# A nanobody interface with D-ribose pyranase

The target was D-ribose pyranase, a bacterial enzyme that interconverts the ring forms of ribose. The binding site centered on a largely helical stretch in which hydrophobic side chains lay beside glutamates.

Target sequence: MKKAALINSHISGVIAEMGHTERLTIVDAGFPVGDQVKRIDLALKKDVPRFMETLEAVLTELQVEEVTIANETKESNPVFYEEILSCLKKHNPKIHIREVIHENLKLEAAKSKAIVRTGEYTPFANVILKSGVVF

Starting nanobody: QVQLVESGGGLVQAGGSLRLSCAASGSIASSISMGWYRQAPGKQRDFLAVILKGGSTTYADSVKGRFTISRDNAKNTAYLQMNSLKVEDTAVYYCAAYLRRPTRADYWGQGTQVTVSS

Predicted starting complex, target first:
């Protein structure tokens, strides 16, 4: 069995292939995932899996240098927004934070190596994670 | 059960300052996440500031630099220091508490009126 917290084979495989500046996006259940990007669909039912537990598992293996998050996340769900940033800063205190309007986040997410869809029902629960280096 | 009581609202001249308090009472084990919102007449309730149980804060862009959220964990009280007040800051100010989920406030205060005159 895998010894680390992240056991999902599809996410683990994508992370293992990612180089510097390549992106992995984690989204809520309502996020439109286009046909031109790899879809890793974890959603089982409402709020399963939740966004935060998915993010926490990914961050055990992916070195993140920059996060992109929507302005609407902060405006609509400020405690949730701050929990996301606090989690990311715990893993990388020097993380660069980009805020964009949700419509631009959707366009940028389509350029990711994969989009991980959670069952999260919170609106605007979406982040684009840009890979850093461990060296 | 948790009850939230706001205080410190009132009438103030533009350019002035006010400090709002929100006391949380009831069975609260330790720190909770707390926030401040406001609602002007005819408008939707707007986010202003939140402080997490760990002390992290975030602010709406419209008030960043003028408003400061803080907390006193011993009293389960959150504060909103409002400086350089503008007429546009006139609203009812609401305290919120987040106990179960970060995405929905579990409790709201009754609100306190802040009126900024020119």
């Amino acid at each position: 069995m895998k010894k680390a917290a992240l056991i999902n084979s599809h996410i683990s495989g994508v992370i293992a292939e990612m180089g510097h500046t390549e992106r992995l996006t984690i989204v809520d259940a309502g996020f439109p995932v286009g046909d031109q990007v790899k879809r890793i669909d974890l959603a089982l039912k409402k709020d399963v899996p939740r966004f935060m537990e998915t993010l926490e598992a990914v961050l055990t293996e992916l070195q993140v240098e920059e996060v992109t998050i929507a302005n609407e996340t902060k405006e609509s769900n400020p405690v949730f927004y701050e929990e996301i940033l606090s989690c990311l800063k715990k893993h990388n205190p020097k993380i660069h934070i980009r805020e964009v309007i949700h419509e631009n986040l959707k366009l940028e997410a389509a350029k990711s190596k994969a989009i991980v869809r959670t069952g999260e029902y919170t609106p605007f629960a979406n982040v684009i994670l840009k890979s850093g280096v461990v060296f | 059960q948790v009850q939230l009581v706001e205080s410190g609202g009132g009438l103030v001249q533009a350019g002035g300052s006010l400090r709002l308090s929100c006391a949380a009472s009831g069975s609260i084990a330790s720190s909770i996440s707390m926030g401040w919102y406001r609602q002007a007449p005819g408008k939707q309730r707007d986010f202003l500031a939140v402080i997490l149980k760990g002390g992290s804060t975030t602010y709406a862009d419209s008030v960043k630099g003028r408003f400061t959220i803080s907390r006193d964990n011993a009293k389960n009280t959150a504060y909103l220091q409002m400086n350089s007040l503008k007429v546009e800051d006139t609203a009812v100010y609401y305290c919120a508490a987040y106990l179960r989920r970060p995405t929905r406030a579990d409790y709201w205060g009754q609100g306190t009126q802040v009126t900024v005159s020119s």

Numbering is sequential along each chain and follows no antibody scheme. All structures and binding effects were predicted computationally, and none was measured.

## CDR3 and its neighbors

The first step combined Thr58→Val, Arg101→Gly and Thr103→Ala in the nanobody. Thr58, in CDR2, had rested on target Tyr81 and Glu82. In CDR3, Arg101 had formed a salt bridge with target Asp47, close to the like-charged Arg50, and Thr103 had contacted Phe80 and Thr122. These swaps sharply lowered predicted binding and were dropped. No reliable pose emerged to explain the loss.

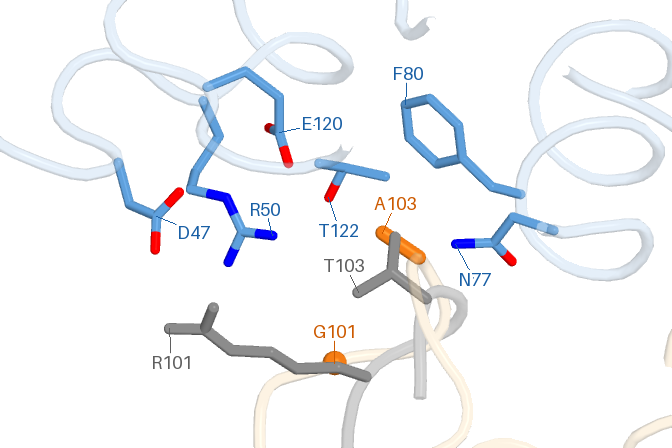
Thr103→Ala and Arg101→Gly near target Asp47, Arg50, Phe80 and Thr122, with old side chains gray, new ones orange and target residues blue. The close-ups each come from a single predicted structure, whose polar contacts are dashed; the discussion ignores those that don't recur across predictions.

Next came Tyr98→Trp, Arg101→Val and Pro102→Tyr in CDR3. Tyr98 had touched target Val79, while Pro102 had lain against Val79, Phe80 and Glu83, sharing a backbone hydrogen bond with Phe80. Predicted binding went up, making this the working design. Trp98 covered target Pro78 and Val79, and Val101 met Phe80 and Glu83. Tyr102 reached Arg50, Met52, Phe80 and Glu120, hydrogen-bonding to the Met52 backbone and, through its own backbone, to Thr122. This broader coverage probably outweighed the contacts lost.

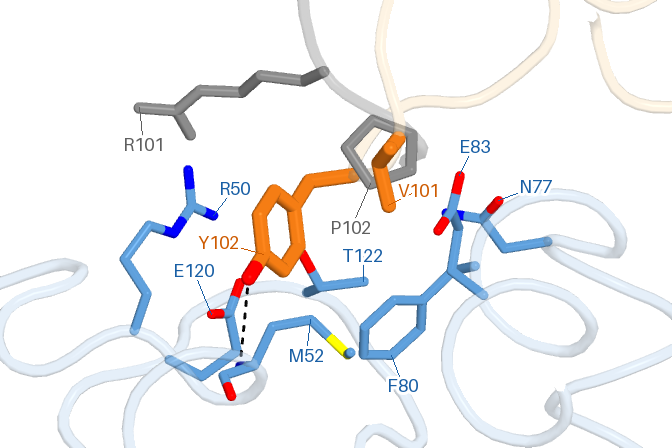
Pro102→Tyr and Arg101→Val with target Arg50, Met52, Phe80, Glu83 and Glu120.

Ser33→Ala in CDR1, Thr57→Met in CDR2 and Thr103→Ser replaced residues that had only grazed target Val79, Glu82 and Asn77, respectively. The variant was predicted to outperform the working design and replaced it. Ala33 settled against Val79, plausibly a better partner for a methyl group than a hydroxyl, although binder Leu52 lost that contact and no swap was tested alone.

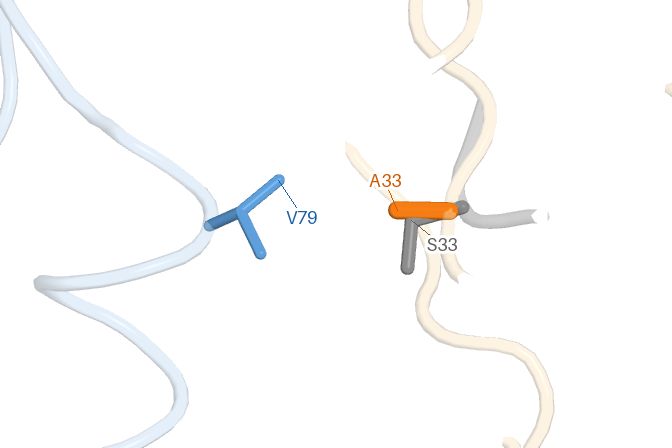
Ser33→Ala beside target Val79.

Thr58→Met, Trp98→Tyr and Tyr102→Ser altered both aromatic contacts just described, along with a threonine that now touched target Lys74 and Tyr81 and hydrogen-bonded to Glu82. Computed affinity came out far behind, and the swaps were discarded. The pose was uncertain, but losing the large Tyr102 ring was one plausible cause.

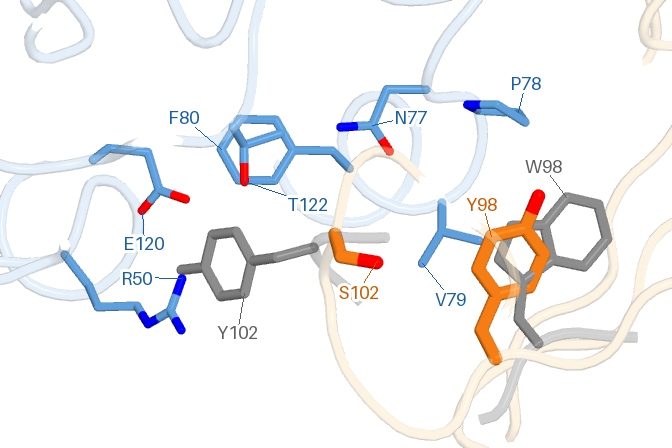
Tyr102→Ser and Trp98→Tyr with target Arg50, Pro78, Val79, Phe80 and Glu120.

Thr58→Ser, Trp98→Tyr and Val101→Arg revisited two of those positions and replaced the valine lying on target Phe80 and Glu83. Modelled binding deteriorated greatly, so the working design stood. Ser58 still bonded to Glu82, and Tyr98 still covered Pro78 and Val79. Arg101 gained a salt bridge to Glu83 but left Phe80, while Tyr102 lost its hydrogen bonds, suggesting that the charge pair could not compensate for a disturbed CDR3.

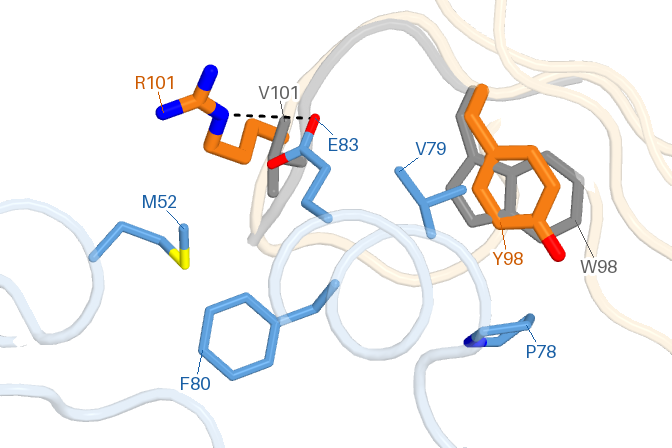
Val101→Arg and Trp98→Tyr with target Pro78, Val79, Phe80 and Glu83.

## The rim of the interface

Ser56→Thr, Tyr59→Phe and Ser103→Asp changed a CDR2 serine resting on target Glu82 and residues skimming Lys74 and Asn77, respectively. Together they lowered predicted binding and were rejected. The new side chains made similar contacts, while binder Ile32 replaced Ala33 against Val79. These shifts offered no clear explanation.

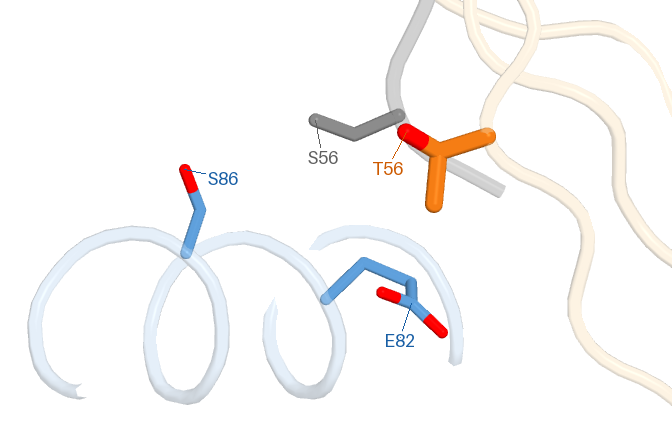
Ser56→Thr near target Glu82 and Ser86.

Arg104→Gln replaced a CDR3 residue that had brushed target Ser76. Predicted binding stayed put, and the swap was not retained. Gln104 hydrogen-bonded to the Ser76 backbone, perhaps gaining little because such a bond competes with water.

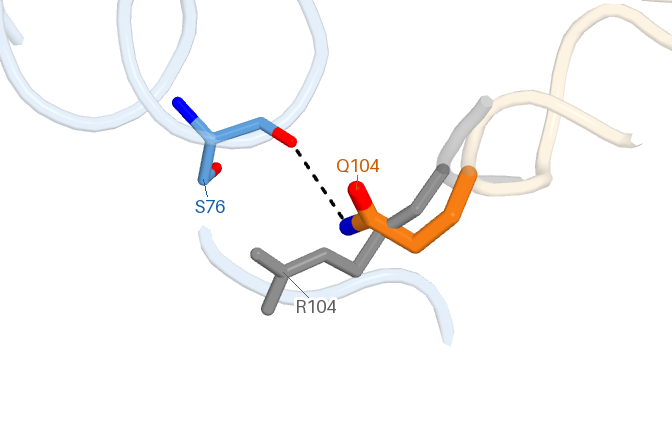
Arg104→Gln beside target Ser76.

## CDR2 and the helix bearing Glu82

The following step introduced Ile32→Met, Leu52→Thr and Ser56→Asp. Ile32 had grazed target Val79, Leu52 had lain across Glu82 and Glu83, and Ser56 had touched Glu82. The variant underperformed the working design in the predictions and was set aside. Met32 found no stable partner, Thr52 scarcely reached Glu82, and Asp56 put a negative charge beside that glutamate. Lost packing and repulsion probably both contributed.

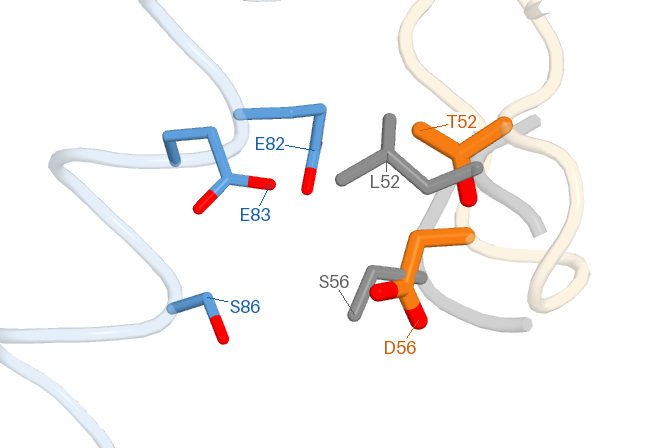
Ser56→Asp and Leu52→Thr with target Glu82, Glu83 and Ser86.

Ser56→Gly alone removed the side chain resting on target Glu82. Computed affinity came out ahead, and glycine was carried forward. Gly56 made only light contact, but the backbone of neighboring Met57 gained a hydrogen bond to Glu82. Glycine's small size or flexibility may have let CDR2 fit the helix more closely.

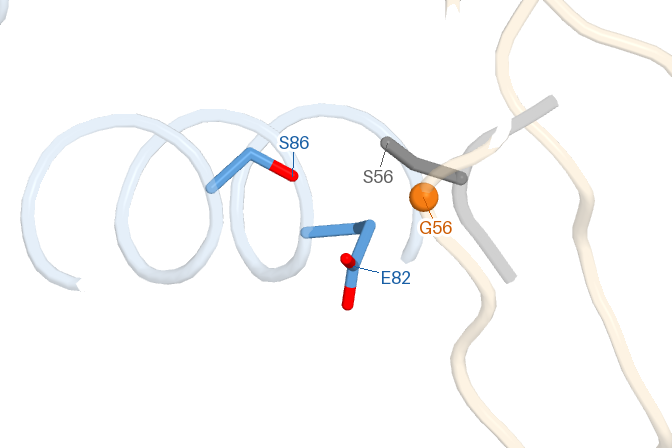
Ser56→Gly near target Glu82 and Ser86.

Leu52→Val, Gly56→Asn and Tyr59→Val followed. Leu52 had spanned target Val79, Glu82 and Glu83, while Gly56 had skimmed Glu82 and Ser86, and Tyr59 had brushed Lys74. Modelled binding deteriorated sharply, and none was kept. Val52 hardly reached Glu82, Val59 had no lasting contact, and the Met57 backbone bond disappeared. Shortening residue 52 and restoring bulk at 56 plausibly unseated the loop.

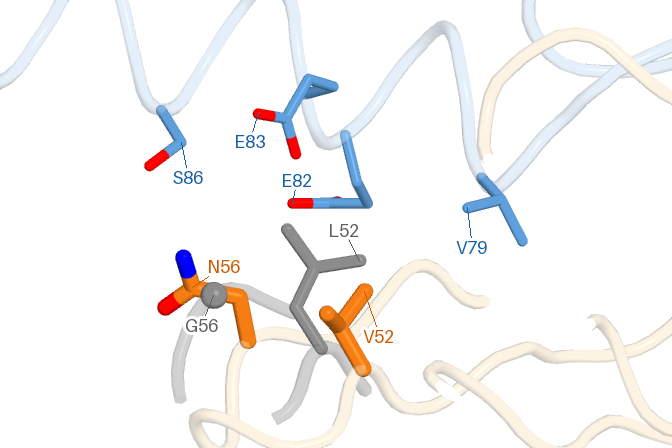
Leu52→Val and Gly56→Asn with target Val79, Glu82, Glu83 and Ser86.

Val50→Thr changed a CDR2 residue lying on target Pro78. This single swap greatly lowered predicted binding and was discarded. Thr50 still touched Pro78, but binder Ala33 lost Val79, Leu52 lost Glu83, and Met57 lost its bond to Glu82. Threonine resembles valine in shape, so the likely cost was a hydroxyl in a nonpolar environment.

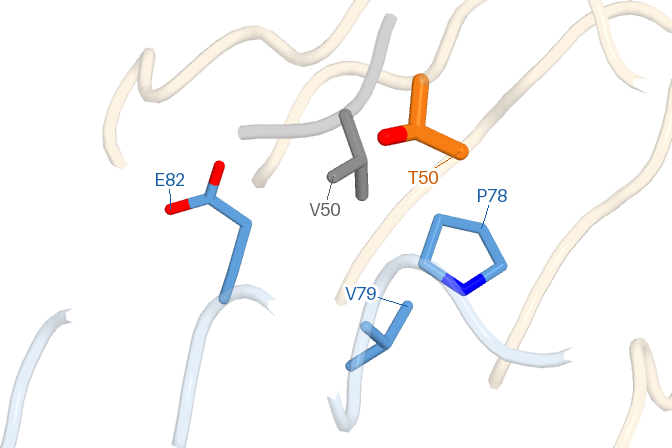
Val50→Thr with target Pro78, Val79 and Glu82.

Met57→Ala shortened the residue whose backbone bonded to target Glu82. Predicted binding held level, and the working design was unchanged. Ala57 only grazed Glu82, suggesting that neither the methionine side chain nor that bond was decisive alone.

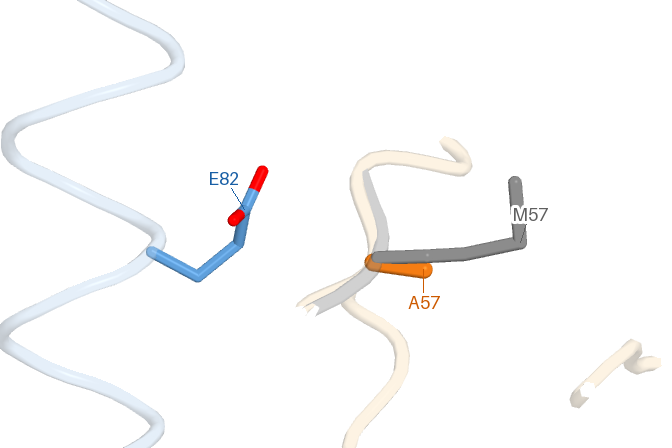
Met57→Ala beside target Glu82.

## The loops around Val79

Met57→Ala was then combined with Arg100→Ser and Arg104→Gln, replacing CDR3 arginines that had no stable target contact. The variant was predicted to outperform the working design, and all three were adopted. Ala57 kept the Glu82 bond, Gln104 bonded to the Ser76 backbone, and Ser100 remained unengaged. Binder Val50 and Val101 gained contact with Val79, and the Tyr59 backbone bonded to Lys74. The earlier neutral results for Ala57 and Gln104 pointed to Ser100 or the combination, without separating them.

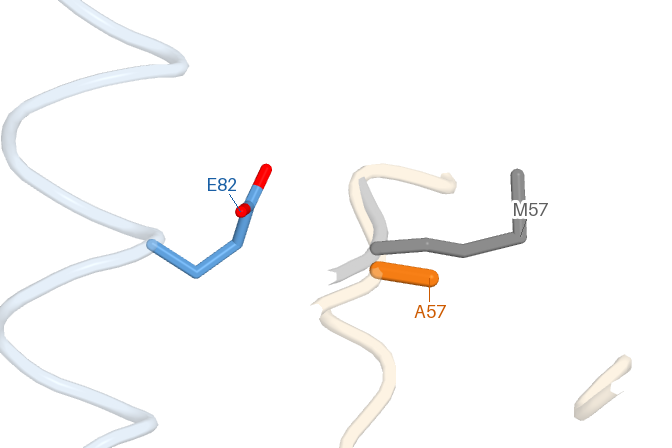
Met57→Ala, one of this step's swaps, beside target Glu82.

Ala57→Val, Trp98→Asp and Val101→Ser came next. Ala57 had bonded to target Glu82, Trp98 had covered Val79, and Val101 had contacted Val79, Phe80 and Glu83, with a backbone bond to Asn77. Computed affinity fell far behind, and the swaps were dropped. The backbone bonds survived and Ser101 added a hydrogen bond to Glu83, but Ser101 left Val79 and Asp98 scarcely touched it. Stripping nonpolar cover from that valine was the likely cost.

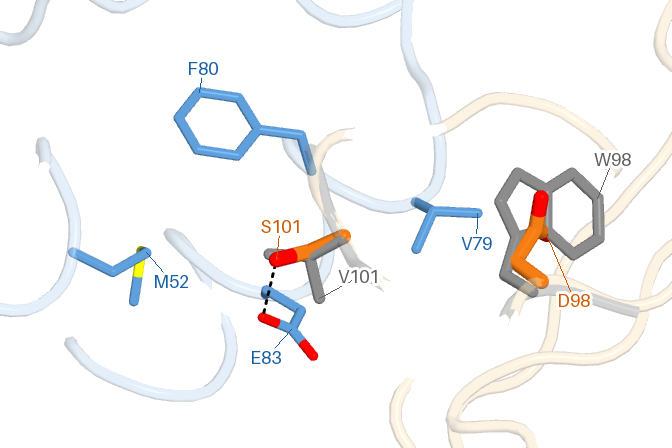
Val101→Ser and Trp98→Asp with target Val79, Phe80 and Glu83.

Ile32→Val trimmed a CDR1 residue in glancing contact with target Val79. Modelled binding improved, and the swap was kept. Val32 had no stable target contact, though the Tyr102 backbone regained its bond to Thr122, so the benefit was presumably indirect.

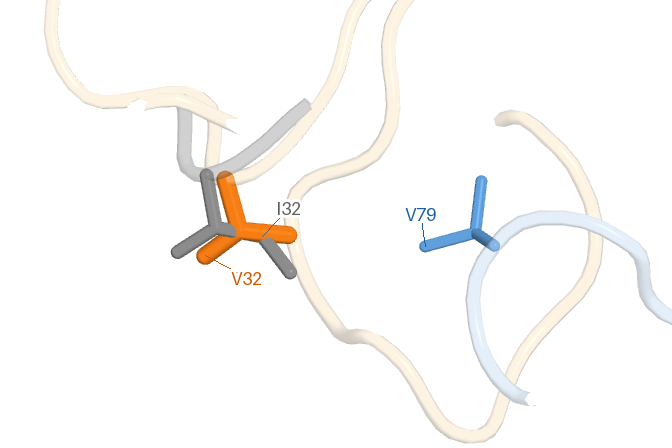
Ile32→Val near target Val79.

## What the target favored

The Ile32→Val variant was the best overall, with a confidently modelled interface and predicted binding far above that of the starting nanobody.

Final sequence: QVQLVESGGGLVQAGGSLRLSCAASGSIASSVAMGWYRQAPGKQRDFLAVILKGGGATYADSVKGRFTISRDNAKNTAYLQMNSLKVEDTAVYYCAAWLSVYSQADYWGQGTQVTVSS

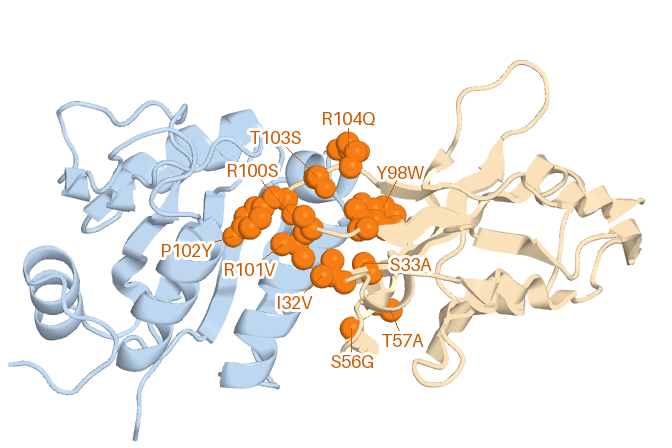
The final complex, with the target pale blue, the binder pale orange and side chains differing from the start as orange spheres.

The predictions favored nonpolar cover over target Pro78, Val79 and Phe80, supplied by binder Ala33, Phe47, Val50, Trp98 and Val101, with a large aromatic residue at 102 reaching toward target Met52. Along the helix, they favored leucine at binder position 52, glycine at 56 and Thr58 hydrogen-bonded to target Glu82. Binder Asp61 provided a salt bridge to target Lys74, although it was never varied. Single swaps gave the clearest support to Val50, Gly56 and Val32.

The predictions argued against a hydroxyl at binder position 50 and, less directly because those swaps came in groups, against shorter side chains at 52 or 102, negative charge beside target Glu82, and trading nonpolar contact at 98 or 101 for polar interactions.